Design review of a minibinder against Salinicola proteophosphoglycan

The target is proteophosphoglycan from Salinicola, possibly a single domain of it.

Target sequence: MKLDTLFQQFDGQTIPPLEQWDPPSCGDMDLVIMANGDWVHEGTPIRRPALVSLLSRVLRREADGDYFLVTPGEKLRIRVEDLPLLVTDADPVGADWMATTACGDRVVLDGAHRLSLSLTPGGESLPALPIRHGLQARLHRNLFYRWVETAEQDGDEIGLWSGGIWHCLGRTDDVTP

Starting binder sequence: DFDKPFYNSKFGRMVLYALLYLFEEKLGDDFEELKKLVEEFLEAAPSMSPEEFEKSFDKLMEKFKEVLEKAEQ

Here is the predicted structure of the unmutated complex.
Amino acid sequence: MKLDTLFQQFDGQTIPPLEQWDPPSCGDMDLVIMANGDWVHEGTPIRRPALVSLLSRVLRREADGDYFLVTPGEKLRIRVEDLPLLVTDADPVGADWMATTACGDRVVLDGAHRLSLSLTPGGESLPALPIRHGLQARLHRNLFYRWVETAEQDGDEIGLWSGGIWHCLGRTDDVTP
Amino acid sequence: DFDKPFYNSKFGRMVLYALLYLFEEKLGDDFEELKKLVEEFLEAAPSMSPEEFEKSFDKLMEKFKEVLEKAEQ
């Protein structure tokens, strides 16, 4: 039986209690999460979405800003070009929005998952969505532009309402309708 | 793509341990046995012939499958 078969049996929403694990650092792994969402190991993209999803569940950002893949016995530092997760879809749920990441996370935009602006490596101020364990997601450009097209204005910000709160997509000078 | 050099690497070790701990609740009482098998596999893999490697890996994967199928009853 091949390893890929096991990857397909994961519950997409199972997250281990990463905060309870305090393993020693065992150095770096040559793994880069690219801004476009690709995971690249030793220069080769991982072409198995289920493997990426599995590894994303043991990924955390620590207080110093570094990213680690973590088990109870070790942690390995990896590189992240922009943000480690990418929101690829969003669906209305009642009056709210539910975001779906490329790794299968599903969260409602609300006080616990509130958009805020942060700089990309290229110097753009774009929304980021906190997901879990210090990990944030960038919006896929197609979703961002769709939301901007229907965004409301509140002072010098444009954005949307979800979970009873305002979510900023950009400032009026930075995002041109 | 999951060959002997893969399992000798930091990446392959992380993948196997991630599998083990992500399934921990489903594995229940079988968790410690499977953890030991993973550790034994990873320790021995550098010295295995290609035939020994494939047989040992297949045994490990069959054990995962067996336990997970019982948990889904």

All structures and binding outcomes here are computed predictions, not measurements.

The first candidate carries the binder swaps Y17->I/L22->F. Y17 only grazes target T71, while L22 rests against target F10, P16, L54 and R57. The pair scores below the starting design, which remains the incumbent. I17 packs on T71, but F22 trades P16 and R57 for D11 and T14. The ring may fit poorly there, though neither swap is isolated.

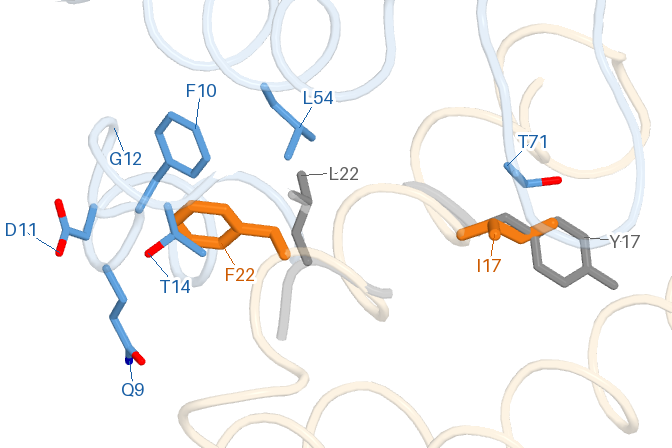
Y17->I/L22->F near target F10, D11, T14, L54 and T71, with old side chains gray, new ones orange and target residues blue. Throughout, dashed lines are the polar contacts of just the one model drawn; a bond that most other predictions lack is treated as absent in the text.

K65->R changes a lysine in the binder's third helix that touches target M1. It is predicted to strengthen binding and becomes the incumbent. R65 keeps M1 and adds target L6 and F10, probably because its long side chain and flat guanidinium cover more hydrophobic surface. Elsewhere, binder N8 gains hydrogen bonds to target H41 and E42.

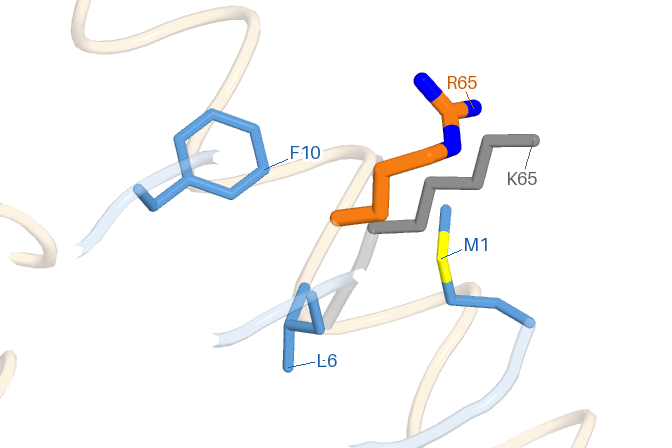
K65->R beside target M1, L6 and F10.

F23->V/E69->D alters two binder residues lying against target F10, with F23 also reaching D11. The modelled interaction gets much weaker. V23 keeps only F10, and D69 merely brushes target Q9. Shortening both side chains plausibly leaves F10 poorly covered.

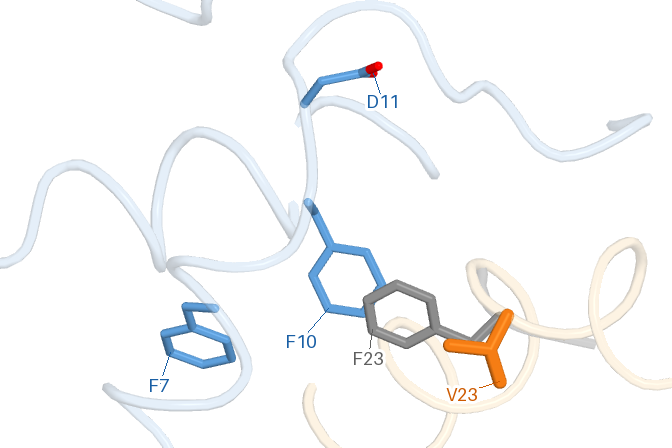
F23->V beside target F7, F10 and D11.

R65->I replaces the arginine spanning target M1, L6 and F10. This candidate scores below the incumbent. I65 touches target T5 and L6 but loses M1 and F10, and a new salt bridge from binder E62 to target K2 does not compensate. Reach seems to matter more here than hydrophobicity alone.

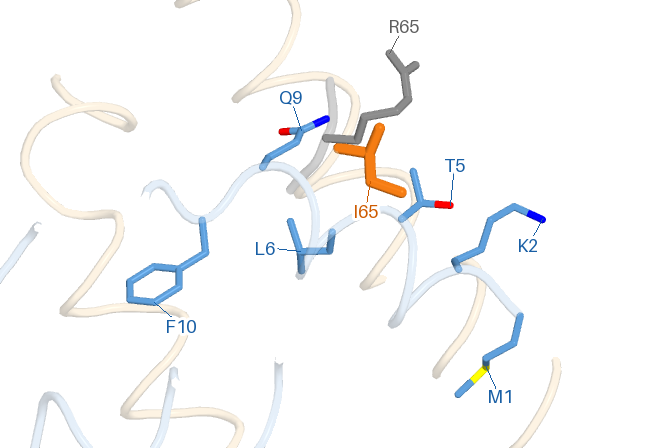
R65->I with target M1, K2, T5, L6, Q9 and F10.

In D1->Q/E72->A, the outgoing aspartate hydrogen-bonds to the backbone of target R47, and the glutamate leans on target F10. The pair is predicted to impair binding. Q1 hardly meets target R48, and A72 has no lasting contact. Either the lost interactions or the removal of negative charge could be responsible.

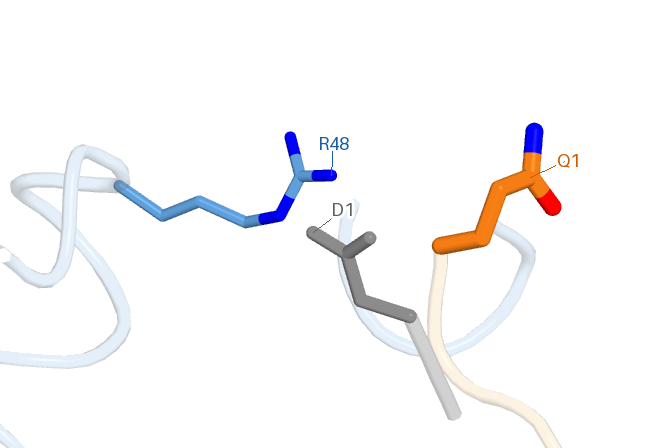
D1->Q near target R48, with the old binder overlaid on the new pose.

Y21->E/F64->L exchanges two binder aromatics, Y21 against target W21 and P72, and F64 against target L6. The result scores far below the incumbent. Both replacements keep those partners, and E21 adds target P16, so lost neighbors do not explain the drop. A carboxylate is probably a poor substitute for a ring among tryptophan and prolines, although L64 may contribute.

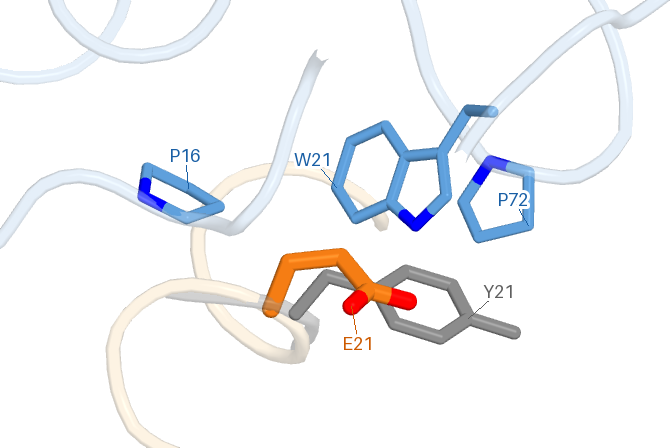
Y21->E among target P16, W21 and P72.

F23->L changes only the ring that meets target F10 and D11. The modelled interaction gets weaker. L23 holds F10 but exchanges D11 for Q9, suggesting that a broad aromatic face suits this spot better than a smaller aliphatic group.

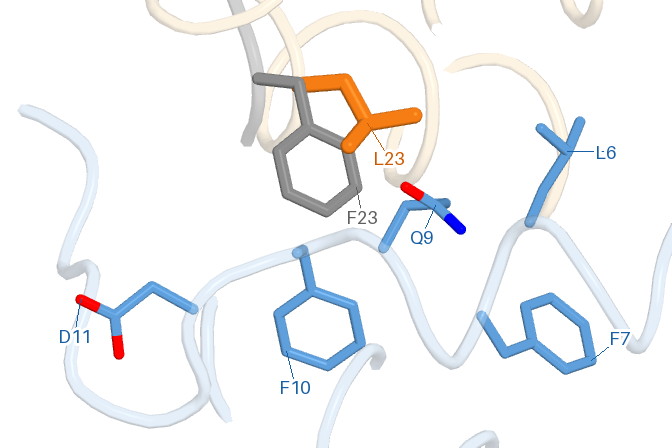
F23->L with target L6, F7, Q9, F10 and D11.

L22->R/E62->S involves a leucine nestled among target F7, P16, L54 and R57, and a glutamate that skims target M1. It is predicted to weaken binding sharply. R22 touches only target G12 and L54, while S62 stays peripheral. A positive charge in a largely hydrophobic site beside R57 is the likelier cause, but the swaps are not separated.

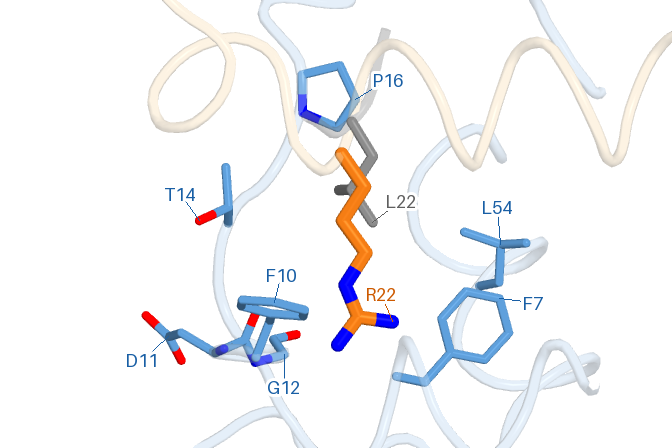
L22->R near target F7, F10, G12, P16 and L54.

Y17->N replaces a tyrosine that packs on target T71 in the incumbent. The candidate scores below that design. N17 still touches T71, so the local contacts give no clear explanation; a small amide may simply bury less surface.

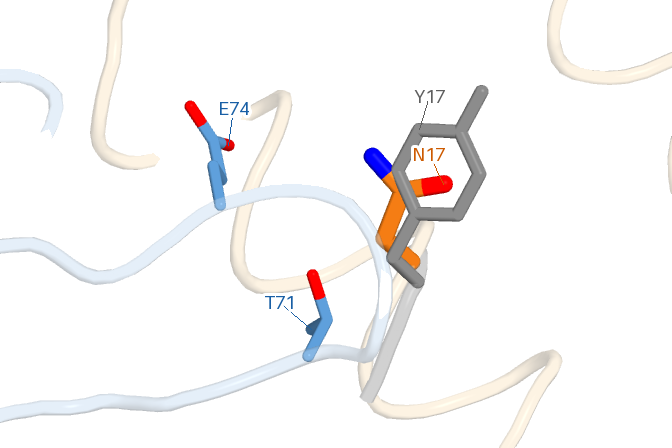
Y17->N beside target T71 and E74.

P5->H/K10->Q swaps a binder loop proline with no persistent target contact, and a first-helix lysine that hydrogen-bonds to the backbone of target D28 and touches L76. The modelled interaction gets stronger, and both swaps join R65 in the new incumbent. H5 packs on target H41, T44 and I46, hydrogen-bonding to H41 and the backbone of P45. Q10 keeps the lysine's contacts and adds target M29, while binder D3 gains a salt bridge to target R48. Putting an idle loop position to work is an attractive explanation, but neither swap can take sole credit.

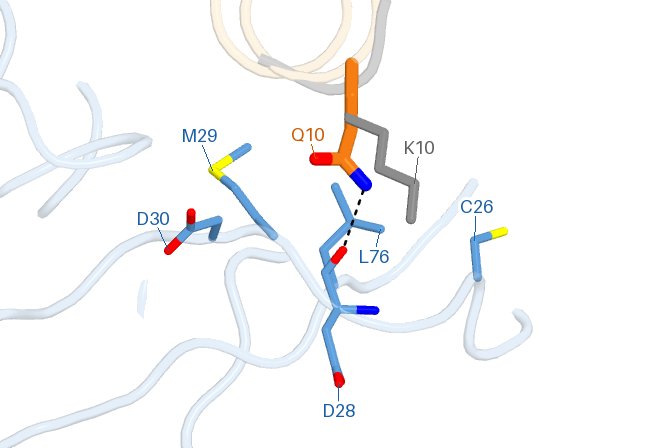
K10->Q with target C26, D28, M29, D30 and L76.

L22->V shortens the leucine against target F7, P16, L54 and R57. It scores about level with the incumbent and is not kept. V22 trades F7 for F10 and holds the rest, so a smaller hydrophobic residue appears adequate.

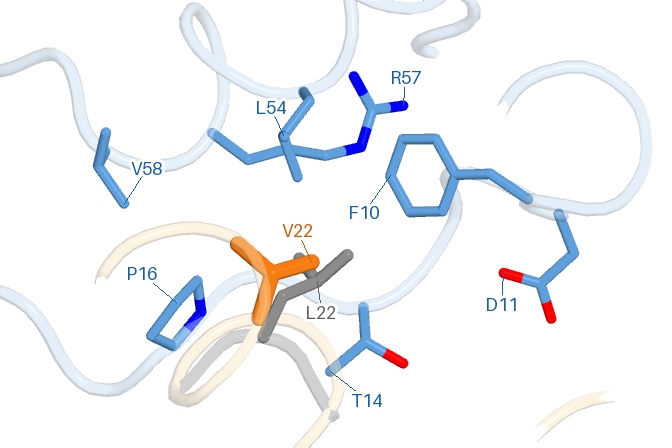
L22->V with target F10, P16, L54, R57 and V58.

L19->A/L22->V combines that swap with trimming binder L19, which sits on target L6 and L54. Predicted binding is essentially unchanged, and the incumbent stays. A19 makes only glancing contact with target F7 and L54, while V22 again reaches F10. The lost packing has no evident cost in this combination.

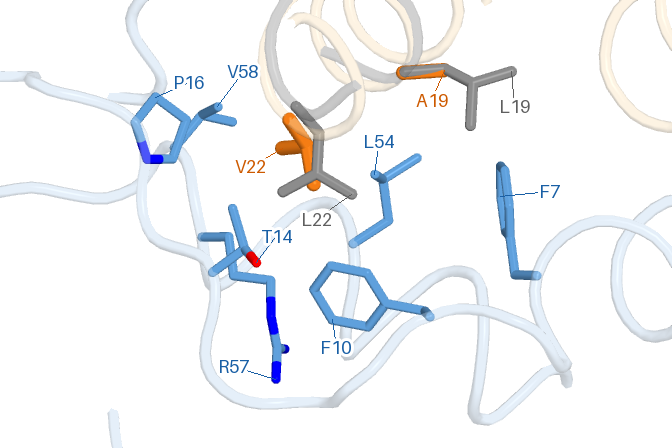
L19->A/L22->V near target F7, F10, P16, L54 and R57.

L19->A alone trims the same leucine from target L6 and L54, leaving binder L22 in place. It is predicted to impair binding. A19 scarcely reaches L54, and L22 loses target F7. Valine at binder position 22 may let the helix settle around the gap in a way leucine cannot, though the contacts do not establish this.

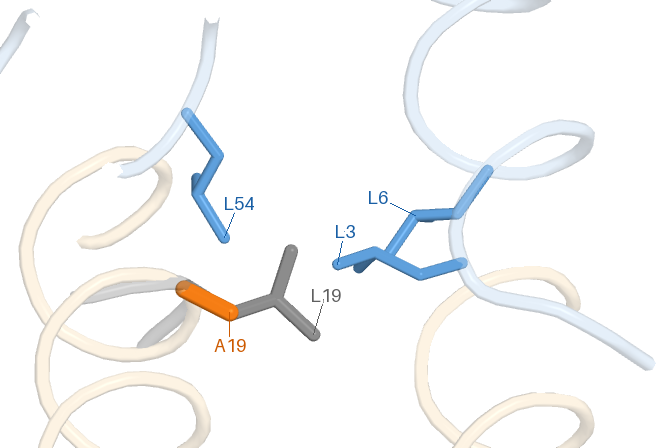
L19->A beside target L3, L6 and L54.

M14->F replaces a methionine lodged among target M29, L69, T71, E74 and L76. The candidate scores far below the incumbent. F14 keeps these neighbors and adds target L55, V58 and V70, but binder V15 loses L55 and binder Y17 loses T71. The rigid ring probably crowds a pocket that flexible methionine fits, displacing nearby packing.

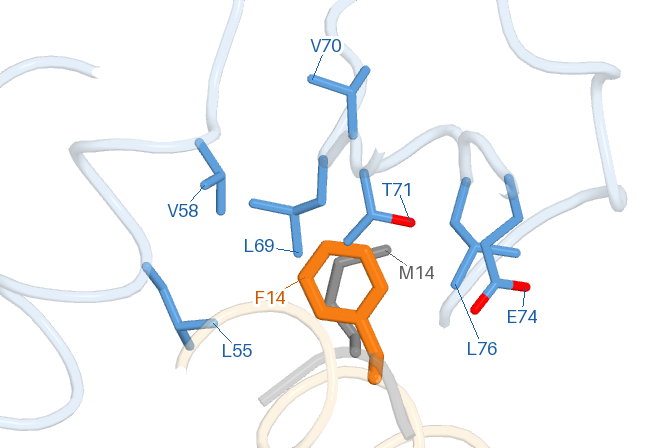
M14->F among target L55, V58, L69, V70, T71, E74 and L76.

F23->L/L34->I changes the phenylalanine now touching target F7, F10 and D11, along with a second-helix leucine that has no regular target contact. The modelled interaction gets much weaker. L23 meets only target Q9 and F10, I34 stays off the interface, and binder D3 loses its salt bridge to target R48. The drop exceeds that of F23->L alone, perhaps because branched isoleucine disturbs the helix, but the incumbent also differs between those comparisons.

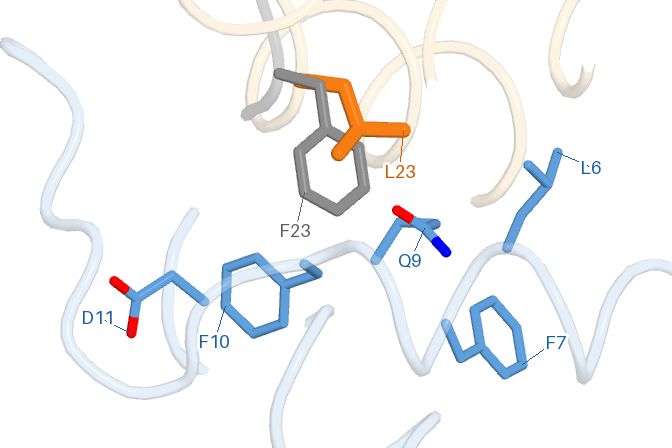
F23->L alongside target L6, F7, Q9, F10 and D11.

The best design overall carries P5->H/K10->Q/K65->R. It scores far above the start, with a confidently predicted interface.

Final binder sequence: DFDKHFYNSQFGRMVLYALLYLFEEKLGDDFEELKKLVEEFLEAAPSMSPEEFEKSFDKLMEKFREVLEKAEQ

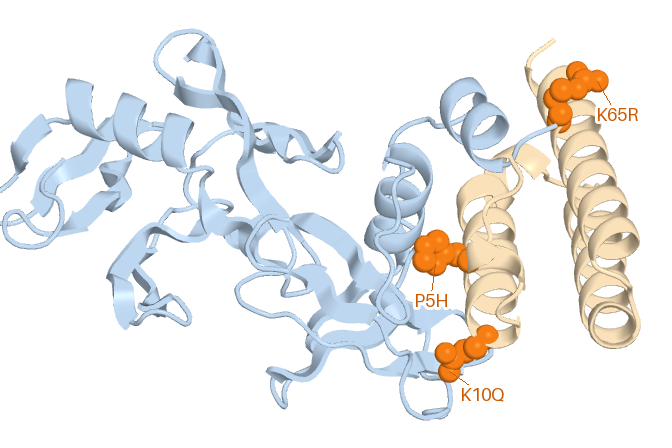
The final complex, with the target pale blue, the binder pale orange and side chains that differ from the start as orange spheres.

The predictions favor a hydrophobic first helix on the binder. F11, V15 and A18, all unvaried, cover target M29, I46, L51, L54, L55 and V58. Position 14 prefers flexible methionine to phenylalanine, and position 22 accepts leucine or valine. Leucine is the safer choice at 19, where alanine is tolerated only alongside V22. Tyrosine is favored at 17 against target T71 and phenylalanine at 23 against target F7 and F10. Paired swaps also tentatively support keeping Y21 against target W21 and P72.

Around that core, the predictions favor long side chains from the third helix over target M1, L6 and F10, especially arginine at binder position 65. Binder H5 and Q10 are favored together, hydrogen-bonding to target H41 and the backbones of P45 and D28, while binder D3 pairs with target R48. The changes to avoid are extra bulk at 14, smaller side chains at 17, 23 or 65 and, less certainly, charge at 21 or 22 and a ring at 22.